The target is a bacterial DUF86 domain-containing protein, or possibly one domain of it.

Target sequence: MNDRIRKSFLDIISASEEINDFVKDKTFSEFEQSRLLQKALEREFEIVGEALYRIKRIDEEILASVSEYQRIIGFRNILAHGYDIIDERLVWDAVTKHLPVLIKEINHILTT

Starting binder sequence: SERIERLRRDFAAIRHLSEDEQKRRAKAIAKDFLGGNPTQEDLLDIDEFLSEFFDQSIINYVLEQLKQ

Predicted starting complex, target first:
Amino acid sequence: MNDRIRKSFLDIISASEEINDFVKDKTFSEFEQSRLLQKALEREFEIVGEALYRIKRIDEEILASVSEYQRIIGFRNILAHGYDIIDERLVWDAVTKHLPVLIKEINHILTT
Amino acid sequence: SERIERLRRDFAAIRHLSEDEQKRRAKAIAKDFLGGNPTQEDLLDIDEFLSEFFDQSIINYVLEQLKQ
């Protein structure tokens, strides 16, 4: 595995662990009421999406087993283009439904 | 749906054109598909459809052009 790809996968895992810490014991209502938490998660997803984009540029085939990688890059694309506030439900669903799958898929890649 | 199938056919039909033509035509196709007030979910969907056919430079251009 290319060293830059491995580092990018590790960056995704690190950012994902921070996201999990930030949302630990939080509800959607608490997230919806906290601009600080909203901005923190948006920044973390920007990091995750940028890392996935770097991997895609180097070797897209390695992402074949990362089922949601283009959707997460899409979040980064939208944030990078300065669209208004991201829909809080979309961000929360990404954290609670999609992020655990991403972490599992990346850990599998890193151990094989 | 037939709308999504048409969108994919329209994108596929322009893949071998120059980068400038891909940008111009992909913008027009996406704008026609989305209508006047796309939701963030619509923008995520169009980003995903664009990524099936085009390089990131095309995707970035189209998303920038869809801003007001």

All structures and binding effects described here are computed, not measured, and they may be mistaken.

Problem: Trial 1 changes the binder's E to A at position 2, in helix 1. The starting design serves as the reference, and it has no reliably predicted placement on the target, so E2 has no known partner. What does removing this charge do?

Solution: The score is essentially unchanged, and the reference stays. A2 makes no consistent contact with the target, so this position probably has little influence on docking.

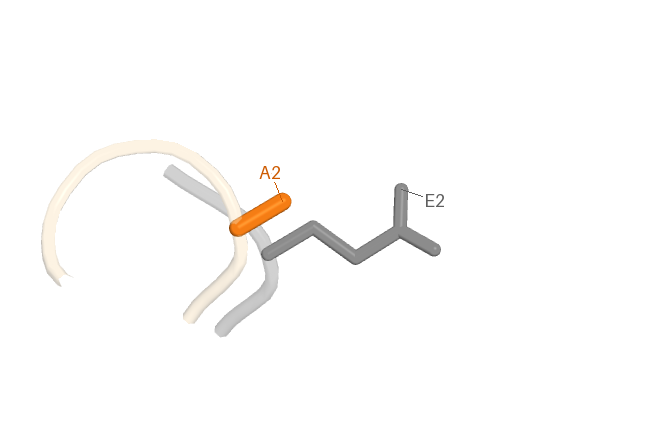
E to A at binder position 2, with no target residue near enough to draw; close-ups show the old side chain in gray, the new one in orange and target residues in blue. Each close-up shows one of several predicted models, with close polar atoms joined by dashes; only those that persist from model to model count as bonds in the text.

Problem: Trial 2 changes P to L at position 38, in a binder loop. With docking still uncertain, no contacts can be assigned to P38. How does leucine compare?

Solution: The modelled interface improves greatly, and this design becomes the reference. L38 packs against the target's Y83 and I85. Leucine probably gives this aromatic and aliphatic patch a suitable nonpolar partner, and removing proline may also let the loop adjust.

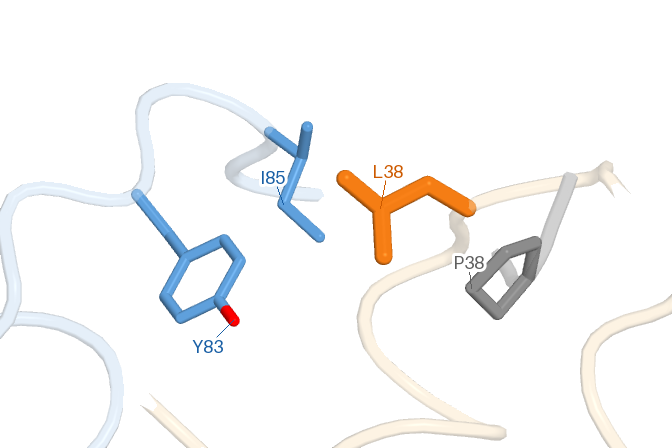
P to L at binder position 38, with the target's Y83 and I85.

Problem: In helix 3, the binder's E48 forms a salt bridge with the target's R71. What follows when trial 3 changes E to Y at position 48?

Solution: The variant is far inferior by the score and is set aside. It no longer docks in a dependable way. Tyrosine is bulkier and has no negative charge to pair with the arginine, and either difference could be responsible.

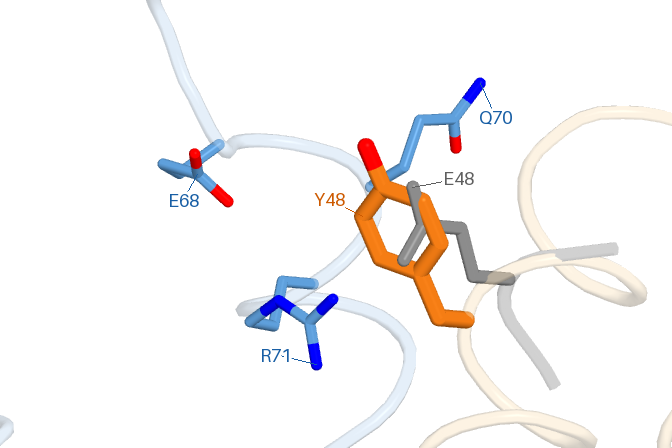
E to Y at binder position 48, with the target's E68, Q70 and R71.

Problem: Trial 4 changes L to W at position 44, in helix 3. The binder's L44 rests against the target's R71, G74, F75 and I78. How does a larger hydrophobic side chain fare here?

Solution: The modelled interface deteriorates sharply, so leucine stays. The prediction cannot settle on a placement for the W44 variant. A broad, rigid indole probably fits poorly where leucine nestles against the target's helix.

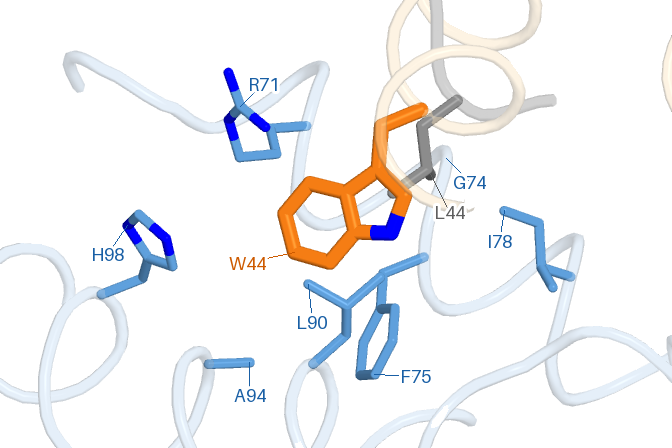
W in place of L at binder position 44, with target residues including R71, G74, F75 and I78.

Problem: The binder's I59, in helix 4, only grazes the target's N77. Trial 5 changes I to V at position 59. Does one carbon matter?

Solution: By the score the variant is far inferior, and it is dropped. V59 has no lasting contact with the target. Losing so light a touch hardly explains so large an effect, though this reference may be easily unsettled.

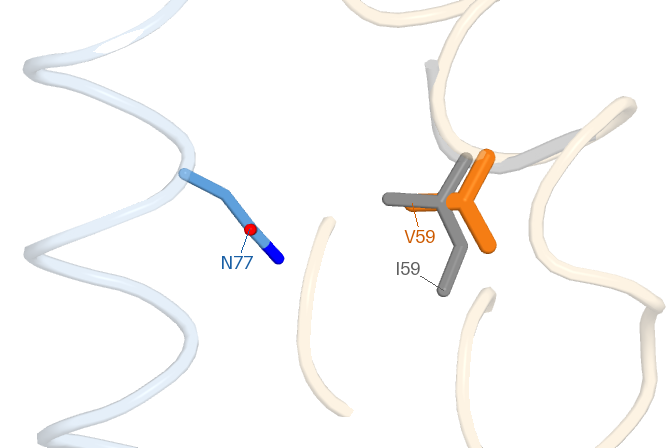
I to V at binder position 59, with the target's N77.

Problem: Trial 6 changes D to A at position 47, in helix 3. The binder's D47 hydrogen-bonds to the target's Q70 and N77 and lies against G74. What happens with only a methyl group there?

Solution: The modelled interface improves, and A47 joins L38 in the reference. Alanine packs on the target's G74 and I78. The binder's E48 gains packing on the target's R71, and its S51 and Q56 gain hydrogen bonds to the target's K56 and N77, respectively. Meanwhile, binder Q40 leaves target F75, and binder L44 leaves target R71 and G74. A small nonpolar residue probably lets the helices settle together without the cost of burying a charge.

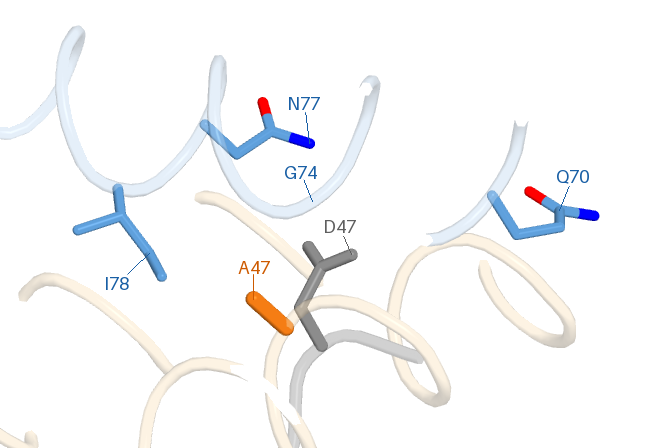
D to A at binder position 47, with the target's Q70, G74, N77 and I78.

Problem: The binder's L44 now packs on the target's F75 and I78. What comes of trial 7, which changes L to Y at position 44?

Solution: Tyrosine is inferior by the score and is not kept. Y44 retains both contacts and reaches the target's L90, while the binder's Q40 loses its own contact with L90. Together with the tryptophan result, this suggests that large aromatic rings crowd a site better suited to leucine.

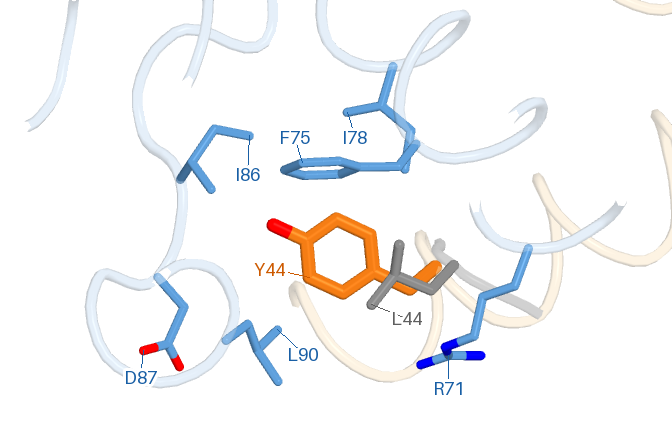
L to Y at binder position 44, with target residues including F75, I78 and L90.

Problem: Trial 8 changes L to I at position 66, in helix 4, where the binder's leucine just brushes the target's Y83. Does the branching of the side chain matter?

Solution: The modelled interface holds about level, and the reference stands. I66 touches the target's Y83 just as lightly. Such a marginal contact probably places few demands on shape.

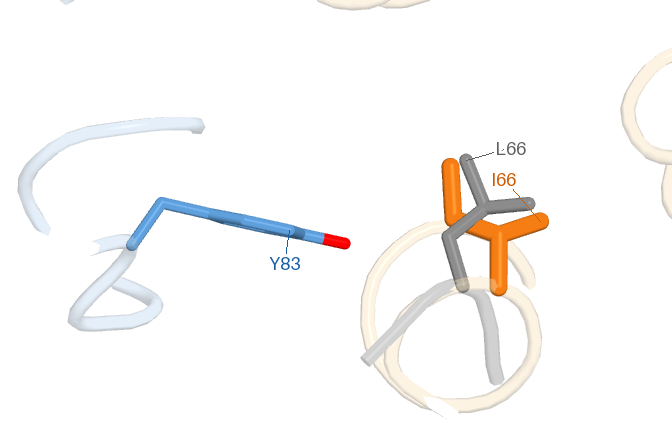
L to I at binder position 66, with the target's Y83.

Problem: The binder's D45, in helix 3, also forms a salt bridge with the target's R71. Trial 9 changes D to Y at position 45. What is that bridge worth?

Solution: The score hardly moves, and D45 stays. Y45 finds no steady partner on the target, while the binder's S51 trades its hydrogen bond to the target's Q70 for bonds to N77 and the G74 backbone. This bridge seems dispensable, perhaps because the binder's E48 is still there to pair with the arginine.

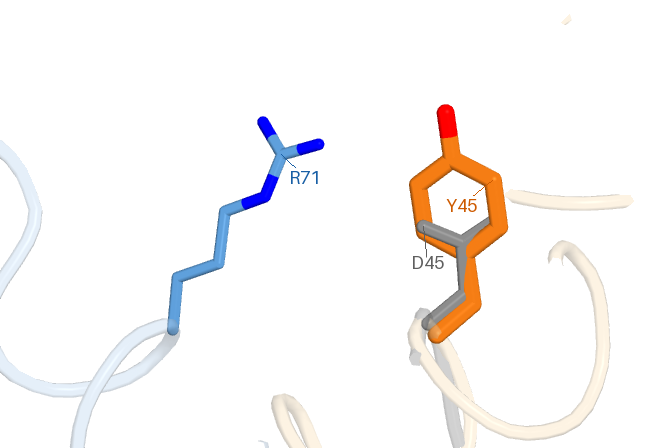
D to Y at binder position 45, with the target's R71.

Problem: Trial 10 again changes I to V at position 59, this time in a reference that carries A47 and whose I59 packs on the target's N77. How does valine fare in this setting?

Solution: The two designs are about equal by the score, so isoleucine remains. V59 keeps the packing on the target's N77, and the binder's S51 shifts its hydrogen bond from the target's Q70 to N77. The contrast with trial 5 suggests that A47 steadies the complex enough to tolerate a shorter side chain here.

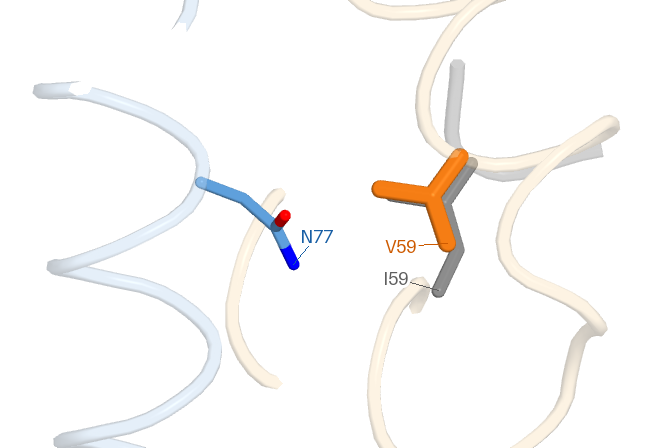
I to V at binder position 59 in the A47 background, with the target's N77.

Problem: The binder's A47 sits against the target's G74 and I78. What happens when trial 11 changes A to R at position 47?

Solution: The modelled interface deteriorates severely, and alanine is retained. No trustworthy docking emerges for the arginine variant. The target's glycine allows a close approach, which probably leaves little room for a long, charged side chain. Alanine outperforms both charged residues tried here.

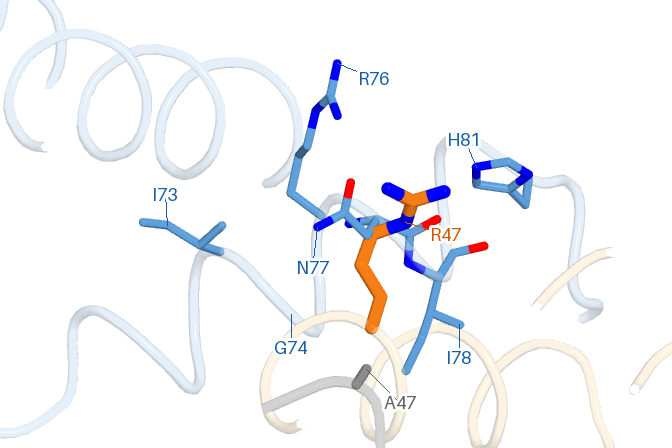
A to R at binder position 47, laid onto the earlier design's pose, with target residues including G74, N77 and I78.

Problem: Trial 12 changes E to D at position 52, in helix 3. The binder's E52 makes only glancing contact with the target's K56 and Q70. What does the same charge do on a shorter side chain?

Solution: The variant is inferior by the score and is discarded. D52 packs on and hydrogen-bonds to the target's Q70, while the binder's S51 switches from Q70 to the target's N77 and G74 backbone. That switch also occurs without penalty in trial 9, so the contacts offer no clear explanation. Aspartate's weaker preference for helices may contribute.

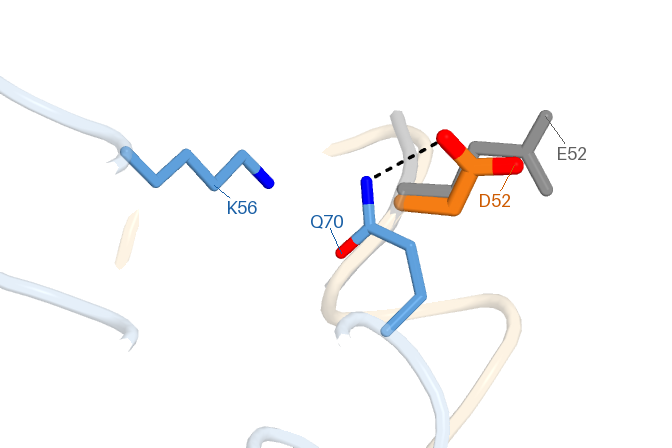
E to D at binder position 52, with the target's K56 and Q70.

Problem: In helix 4, the binder's E64 packs on the target's H81 and hydrogen-bonds to it. Trial 13 changes E to S at position 64. How much depends on that pairing?

Solution: The modelled interface is about as good as before, and the reference is unchanged. S64 scarcely reaches the target's H81, and the binder's K67 loses its packing there too. These contacts apparently add little, perhaps because they are exposed to water.

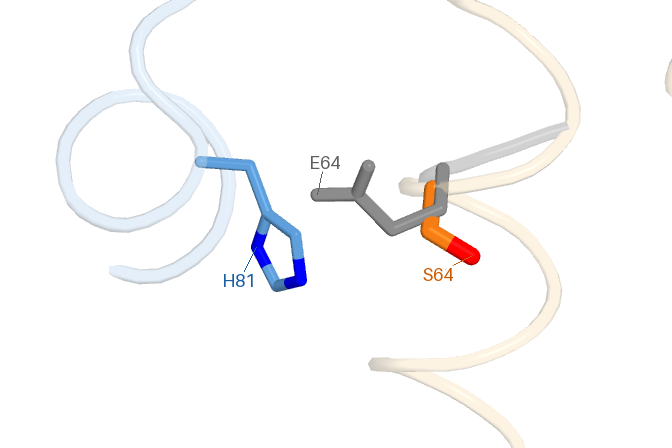
E to S at binder position 64, with the target's H81.

Problem: Trial 14 changes Q to E at position 56, in helix 4. The binder's Q56 hydrogen-bonds to the target's N77. What is the effect of turning the amide into an acid?

Solution: The score shows no real difference, so Q56 stays. E56 instead packs on the target's Y53 and hydrogen-bonds to it. One polar contact seems to compensate for the other.

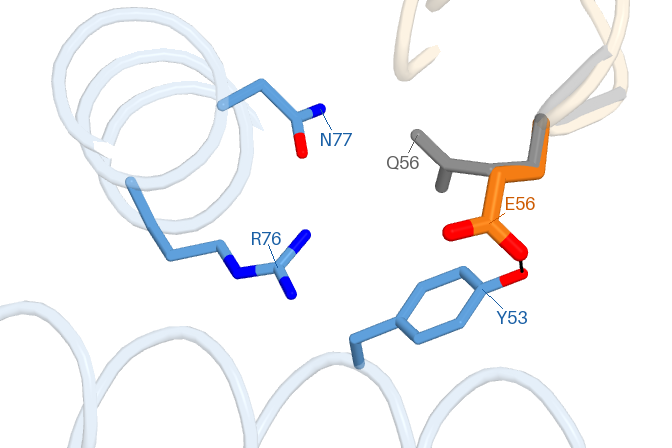
Q to E at binder position 56, with the target's Y53, R76 and N77.

Problem: In the reference, the binder's L38 packs on the target's Y83. How does the loop respond when trial 15 changes L to I at position 38?

Solution: The modelled interface neither improves nor deteriorates appreciably, and leucine is kept. I38 packs on the target's I85 instead, and the binder's L44 gains contact with the target's L90. This patch appears to accept either branched hydrophobic side chain.

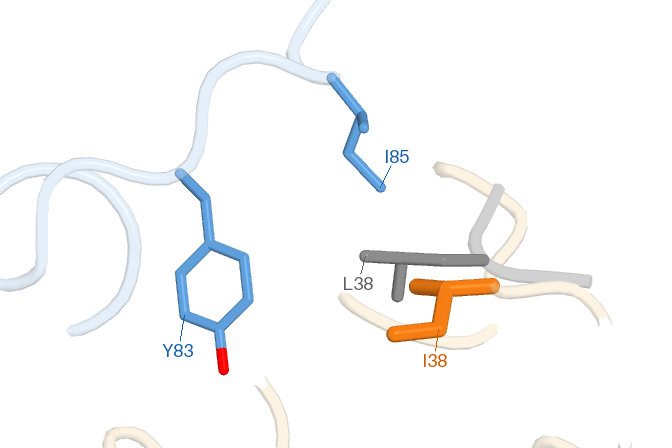
L to I at binder position 38, with the target's Y83 and I85.

Problem: Trial 16 changes E to N at position 48. The binder's E48 packs on the target's Q70 and R71 and forms a salt bridge with the latter. Can a smaller, neutral polar residue do the same job?

Solution: Asparagine is far inferior by the score, and E48 remains. N48 still packs on the target's R71, but the salt bridge and the Q70 contact are gone. New contacts from binder L44 to target L90 and from binder Q56 to target R76 do not make up for this. Since both a larger and a smaller neutral residue fare badly, glutamate's charge, probably together with its reach, seems to be what counts.

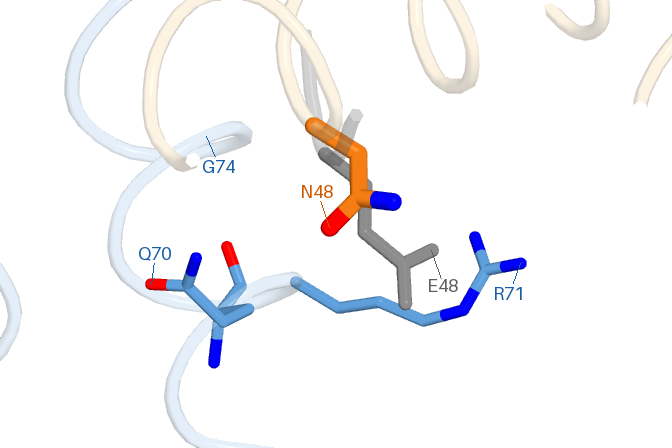
E to N at binder position 48, with the target's Q70, R71 and G74.

Problem: The binder's I4, in helix 1, has no persistent contact with the target. What does trial 17 bring by changing I to K at position 4?

Solution: The score stays about the same, and I4 is retained. K4 brings a positive charge near the target's R71, but any repulsion seems minor, probably because a flexible lysine can turn toward water.

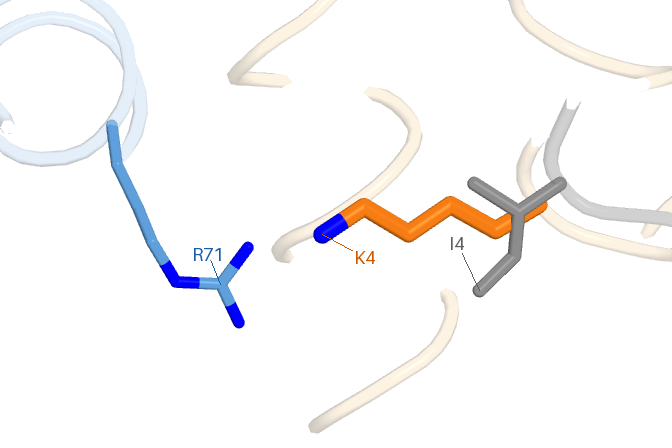
I to K at binder position 4, with the target's R71.

Problem: Trial 18 changes Q to A at position 40, in helix 3. The binder's Q40 packs on the target's I85 and L90. What results from trimming it?

Solution: The variant is superior by the score and becomes the reference. A40 only skims the target's I85, D87 and L90, while the binder's L44 regains packing on the target's R71. Removing a longer polar side chain from a mostly nonpolar patch may let helix 3 seat more comfortably, and alanine also favors helical structure.

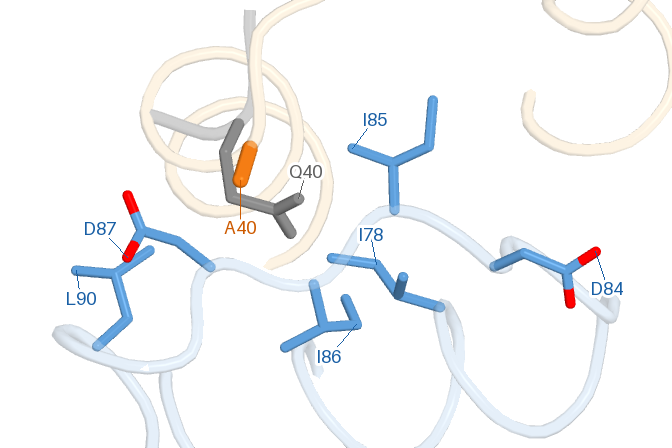
Q to A at binder position 40, with target residues including I85, D87 and L90.

Problem: With A40 in place, the binder's E52 packs on the target's Q70. Trial 19 changes E to D at position 52 in this background. How does aspartate compare here?

Solution: The modelled interface deteriorates, and glutamate stays. D52 keeps the packing and adds a hydrogen bond to the target's Q70, so the contacts again fail to explain the result. A cost to the binder's helix would fit both trials at this position.

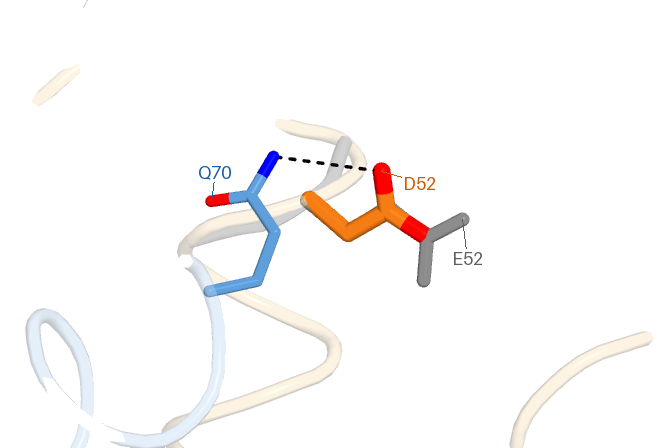
E to D at binder position 52 in the A40 background, with the target's Q70.

The best design overall comes from trial 18 and carries three substitutions: P to L at position 38, Q to A at position 40 and D to A at position 47. It is far superior to the start by the score, and its interface is confidently predicted.

Final binder sequence: SERIERLRRDFAAIRHLSEDEQKRRAKAIAKDFLGGNLTAEDLLDIAEFLSEFFDQSIINYVLEQLKQ

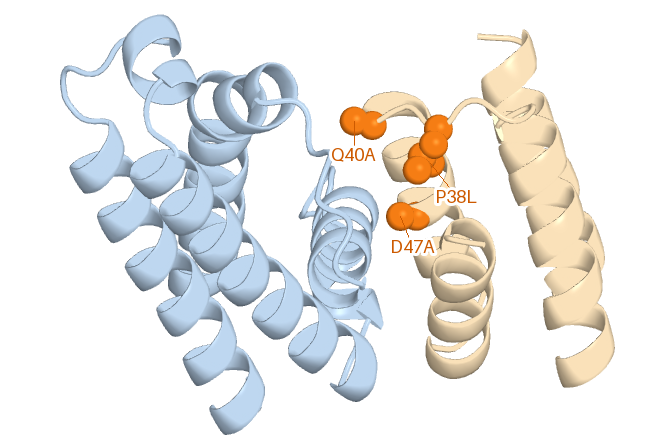
The whole final complex, with the target in pale blue, the binder in pale orange and the side chains that differ from the start as orange spheres.

The predictions favor a binder that lays helix 3 closely along the target's surface from Q70 to I78. They call for glutamate at binder position 48 to pair with the target's R71, leucine at 44 against R71, F75 and I78, and alanine at 47 against G74 and I78. They also favor leucine or isoleucine at binder position 38, beside the target's Y83 and I85, and alanine over glutamine at 40.

In the model, the binder's L43 and S51 extend this surface, while its N60, L63 and K67 in helix 4 gather around the target's H81, but no trial tests these positions. Binder positions 2, 4, 45, 56, 64 and 66 tolerate the substitutions tried, and 59 accepts valine only once A47 is present.

The choices to avoid, according to the predictions, are proline at binder position 38, large aromatics at 44, charged side chains at 47, neutral replacements at 48 and aspartate at 52. For this target, a close nonpolar fit and one well-placed salt bridge appear to matter more than additional hydrogen bonds.